Mutating a minibinder against an alphaproteobacterial ferredoxin-type protein

The binder covered a surface of short helices and loops, with hydrophobic and cysteine side chains flanked by charged ones. The target was a 4Fe-4S ferredoxin-type domain-containing protein from Alphaproteobacteria.

Target sequence: MTDVPDLQRRHFLLGRFAETSQPAEPPVAVITQSCFAHRGVACMSCRDVCPTGAVRFALALGGARPRINTDRCTGCGVCAQACPAEAIRLAPLEAAS

Starting binder: SPSKEEMLRILREALRKARRWIRRLRRMIRDGEGDPKFLRRLYRNGKKLYKRFKDQYDAVRRQ

The 63-residue minibinder engaged through two helices. Helix 1 lay against target Phe36, Arg39, Val41 and the region from Gln81 to Pro84, while helix 2 mainly followed the target stretch from Val41 to Val49. All structures and binding effects here were computed, and none was measured. Each step tested a binder mutation against the best design so far, the incumbent.

1. P2R, in the binder's opening loop, left predicted affinity about the same. Pro2 had grazed target Arg39, and the arginine rested against target Gly40 to no evident benefit.

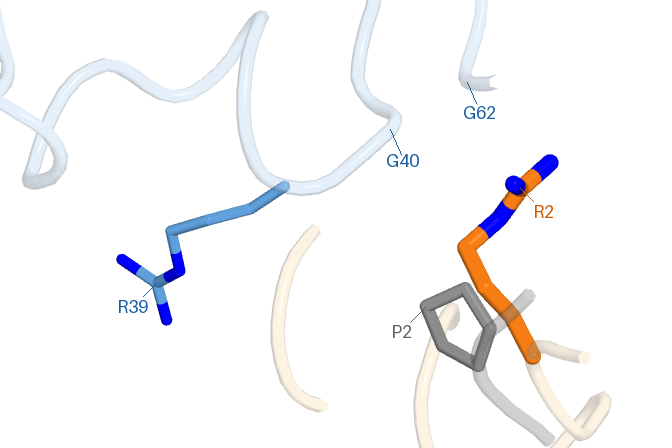
P2R, with the old side chain in gray, the new in orange, and target Arg39, Gly40 and Gly62 in blue. In every panel, a dashed line is a polar contact in that particular model; the text follows the consensus of the predictions, so the two can differ.

2. E13A, in helix 1, ranked lower. Glu13 had leaned on target Phe36 and formed a salt bridge with target Arg39. Alanine, short and uncharged, kept neither contact, which probably explained the loss.

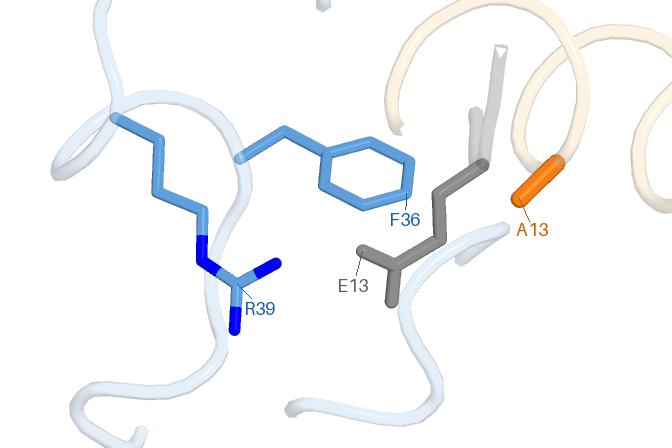
E13A beside target Phe36 and Arg39.

3. With K17E, in helix 1, predicted affinity was lower. Glutamate kept the lysine's contact with target Pro84 and added target Phe36, so lost packing was not the explanation. A carboxylate may have been poorly suited to these nonpolar rings.

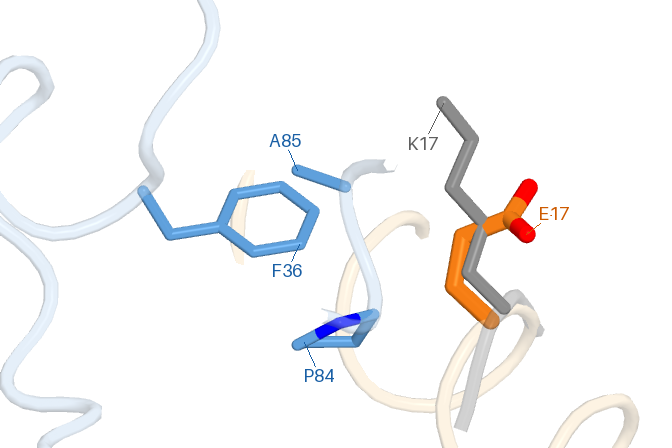
K17E with target Phe36, Pro84 and Ala85.

4. N45Y, in helix 2, made the modelled interface deteriorate sharply. Asn45 had hydrogen-bonded to target Ser45 and touched target Val49. Tyrosine lay against target Ser45 and Asp48, bonding to the latter, but binder Arg52 lost its hold on target Cys43 and binder Leu49 left target Ser45. The bulky ring apparently displaced its neighbours.

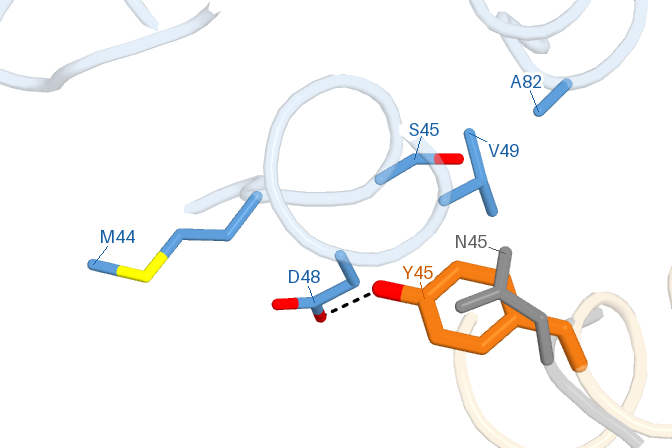
N45Y among target Ser45, Asp48 and Val49.

5. F53G, in helix 2, ranked higher and became the incumbent. Phe53 had covered target Val41, Cys43 and Pro84, whereas glycine made no lasting contact. The binder shifted: its Ala14 reached target Val41, its Trp21 met target Cys83, and its Arg41 formed a salt bridge with target Asp48. Binder Ile10, Glu13 and Leu49 gave up some packing. Removing the ring seemed to let the helices settle into a better overall fit.

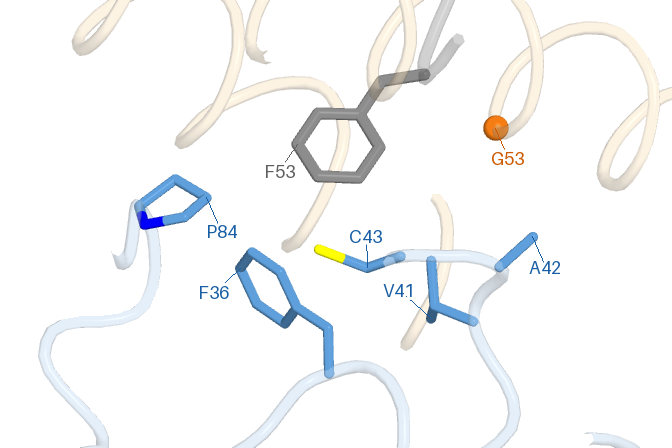
F53G facing target Val41, Cys43 and Pro84.

6. R41L, in helix 2, was expected neither to help nor to hurt. Binder Arg41 had held target Asp48 by a salt bridge and a hydrogen bond to its backbone. Leucine instead touched target Val49, perhaps an even trade of polar for hydrophobic contact.

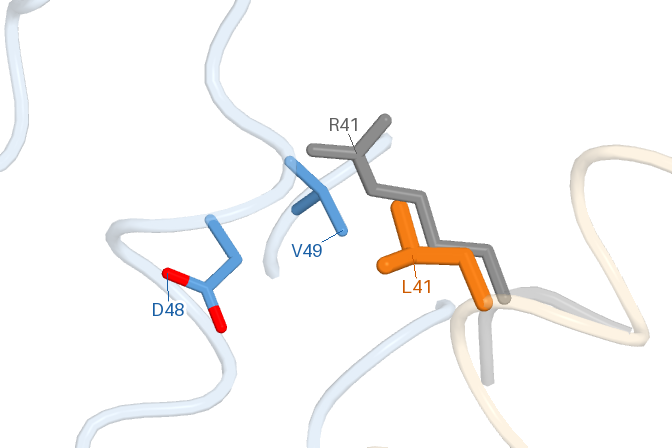
R41L beside target Asp48 and Val49.

7. Predicted affinity was higher with E13D, in helix 1, and the mutation was carried forward alongside F53G. Both acids formed a salt bridge with target Arg39, and binder Phe38 now also reached target Val49. The shorter side chain may have held the charge pair in a geometry that better suited the rest of the interface.

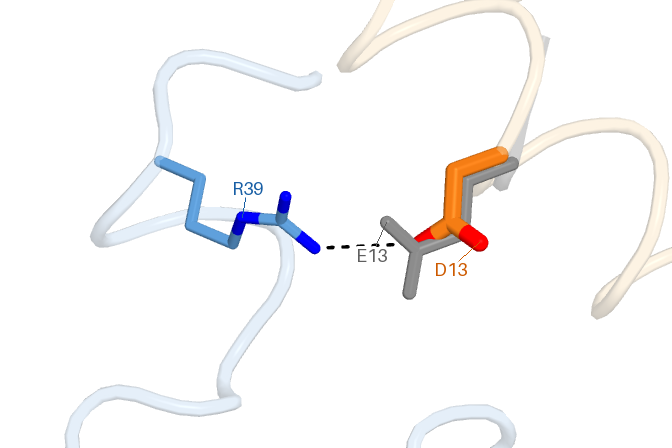
E13D next to target Arg39.

8. G46Q, in helix 2, was far less likely to bind, by the model. Gly46 had made no persistent target contact, and with glutamine the binder could not be placed reliably. A lack of room was plausible, but there were no dependable contacts to confirm it.

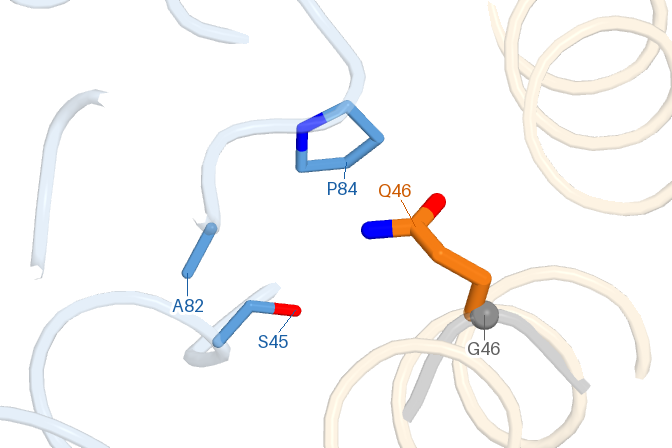
G46Q laid onto the earlier design's pose, with target Ser45, Ala82 and Pro84.

9. L49T, in helix 2, ranked far lower. Leu49 had nestled against target Phe36, Cys43 and Pro84. Threonine kept only Cys43 and added a hydrogen bond to target Ser45. Target Asp48 also lost its salt bridge with binder Arg41 and its bond with binder Asn45. A small polar group evidently could not replace leucine's hydrophobic reach.

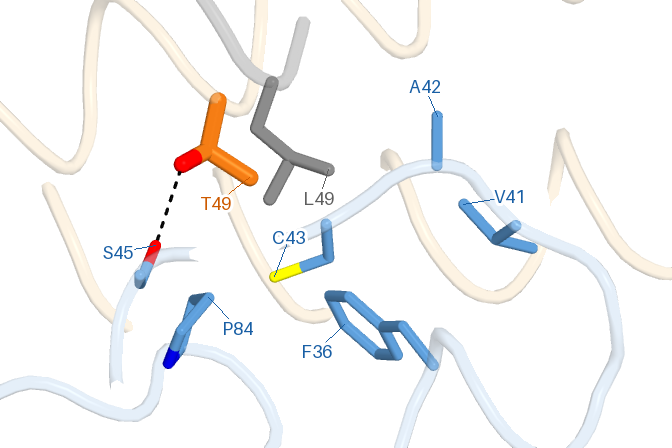
L49T among target Phe36, Cys43, Ser45 and Pro84.

10. G53F restored the original helix 2 residue and was expected to hurt greatly. The ring regained target Val41, Cys43 and Pro84, but binder Ala14 lost target Val41, and binder Trp21 lost target Cys83 and Pro84. As step 5 had suggested, good local packing here seemed to come at the expense of helix 1.

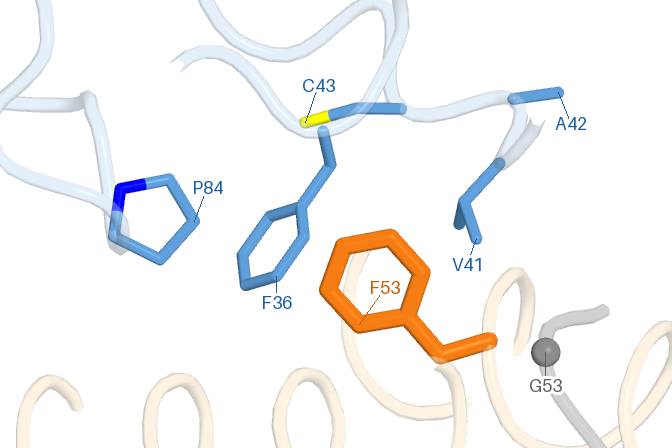
G53F with target Val41, Cys43 and Pro84.

11. W21K, in helix 1, gave much lower predicted affinity. Tryptophan had spanned target Ala82, Cys83 and Pro84. Lysine retained Ala82 and bonded to the backbone of target Gln81, while the salt bridge from binder Asp13 to target Arg39 disappeared. A flexible charged chain was probably a poor substitute for the broad, flat ring.

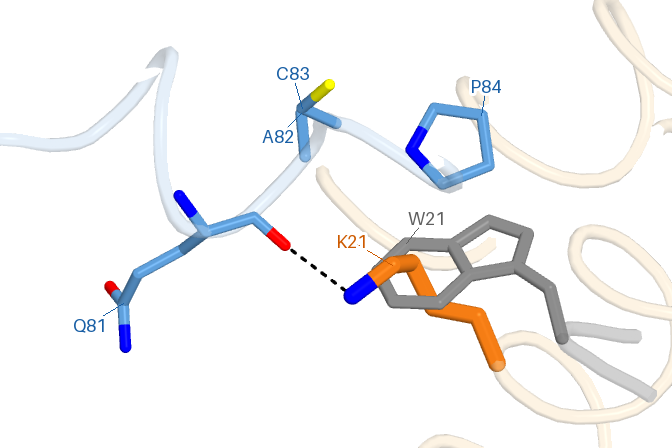
W21K against target Gln81, Ala82, Cys83 and Pro84.

12. W21L, at the same position, ranked far lower. Leucine touched target Ala82 and Pro84 but missed Cys83, and binder Asp13 again lost its salt bridge. Both replacements also cost binder Phe38 its contact with target Val49. Hydrophobicity alone appeared insufficient without tryptophan's size and shape.

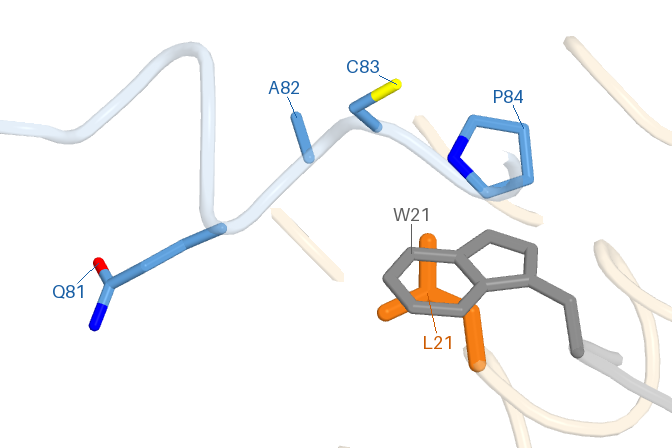
W21L against target Gln81, Ala82, Cys83 and Pro84.

13. E33D, in the loop between the binder's helices, did not appreciably move the ranking. Neither acid made steady contact with the target, and the charge was conserved.

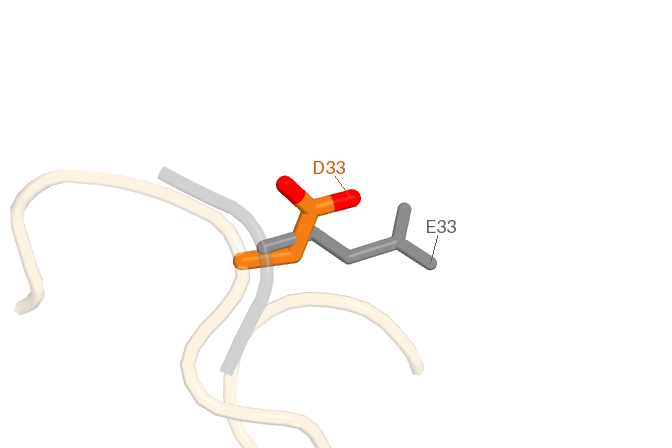
E33D, with no target residue near enough to draw.

14. With I10L, in helix 1, the modelled interface deteriorated greatly. Both isomers rested against target Arg39, but with leucine that arginine no longer paired with binder Asp13. Isoleucine's branching near the backbone may have helped position the arginine for the salt bridge.

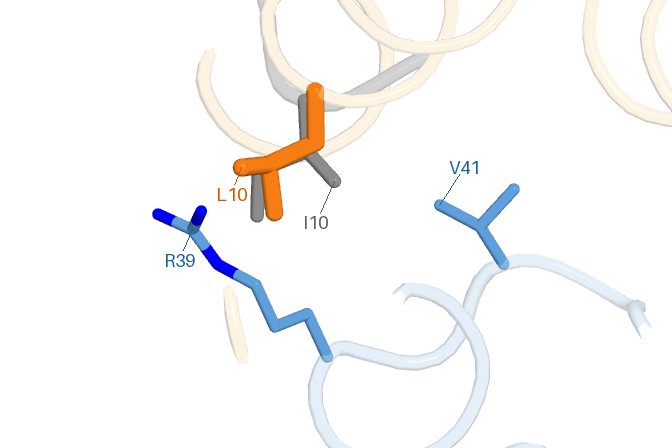
I10L beside target Arg39 and Val41.

15. N45S, in helix 2, was much less likely to bind, by the model. In the incumbent, Asn45 hydrogen-bonded to target Asp48. The shorter serine bonded to target Ser45 instead, and binder Arg41 lost its salt bridge with target Asp48. The change of partner may have pulled this part of the helix out of position.

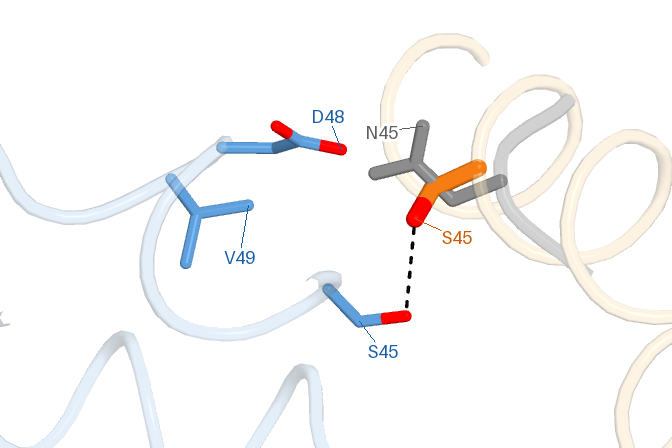
N45S with target Ser45, Asp48 and Val49.

16. K51R, in helix 2, left predicted affinity essentially unchanged. One positive side chain replaced another, and neither engaged the target.

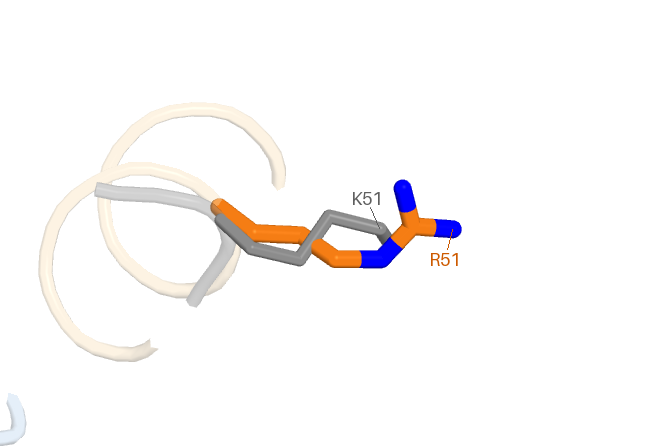
K51R, with no target residue within drawing distance.

17. N45D, in helix 2, ranked level with the incumbent, which was retained. Aspartate lost the hydrogen bond to target Asp48 and found no stable replacement, so that bond looked dispensable. Given the tyrosine and serine results, an asparagine-like size seemed to matter more.

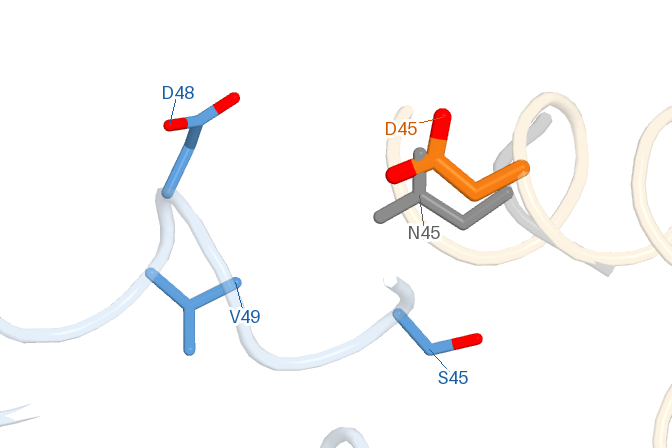
N45D near target Ser45, Asp48 and Val49.

18. Q56S, late in helix 2, was about as likely to bind as the incumbent, by the model. Gln56 had hydrogen-bonded to the backbone of target Gly40 and Ala42. Serine reached neither, and binder Met7 came away from target Gly40. These contacts apparently contributed little, perhaps because water could replace the bonds.

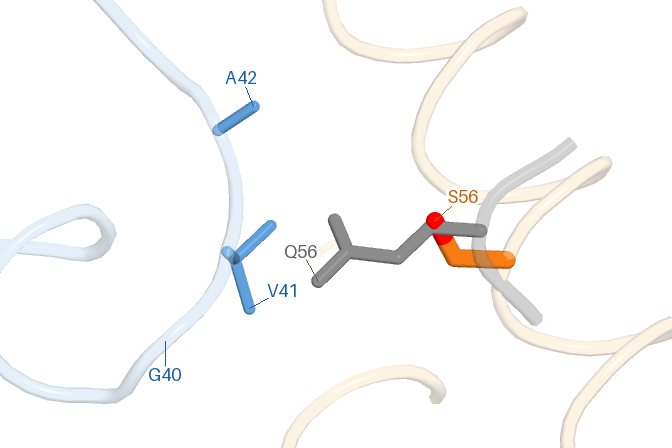
Q56S beside target Gly40, Val41 and Ala42.

19. L49Q, in helix 2, was expected to hurt. Glutamine kept target Cys43 but left target Phe36 and Pro84 for Met44 and Ser45, bonding to the Met44 backbone and to target Asp48. Binder Arg41 lost its grip on that aspartate. As with threonine, new polar bonds did not seem to repay the lost hydrophobic packing.

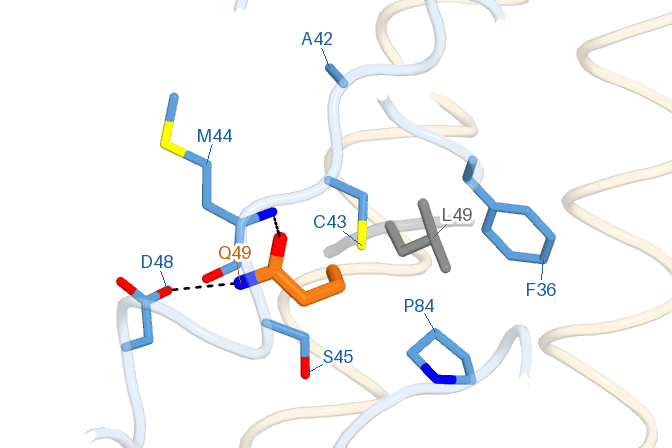
L49Q among target Phe36, Cys43, Met44, Ser45, Asp48 and Pro84.

The best design was the incumbent from step 7, carrying E13D/F53G. It ranked far higher than the starting binder, and its interface was predicted with confidence.

Final binder: SPSKEEMLRILRDALRKARRWIRRLRRMIRDGEGDPKFLRRLYRNGKKLYKRGKDQYDAVRRQ

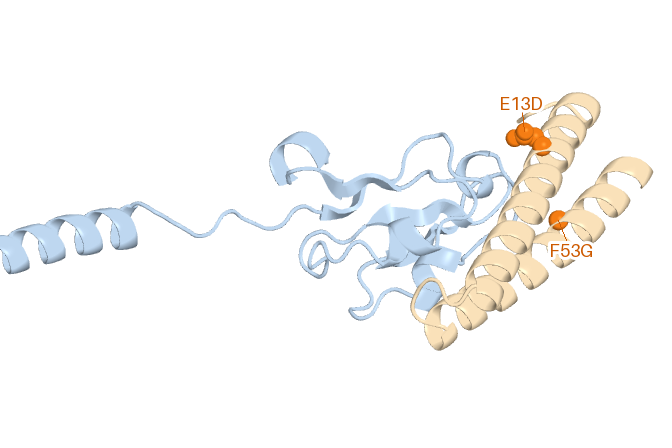
The final complex, with the target in pale blue, the binder in pale orange and the E13D/F53G changes as orange spheres.

For this target, the predictions favored two hydrophobic anchors on the binder: a broad aromatic Trp21 over target Ala82, Cys83 and Pro84, and an aliphatic Leu49 against target Phe36, Cys43 and Pro84. Target Arg39 was best met by an acid at binder position 13, preferably aspartate, with Ile10 alongside. On helix 2, the model preferred glycine at 46 and 53 and a side chain the size of asparagine or aspartate at 45. Binder positions 2, 33, 41, 51 and 56 tolerated the substitutions tried.

The predictions argued against bulk at binder positions 45, 46 and 53, serine at 45, polar residues at 49, smaller side chains at 21, leucine at 10 and glutamate at 17. Overall, they favored side chains that let both helices sit well on the target, even at the cost of local contacts.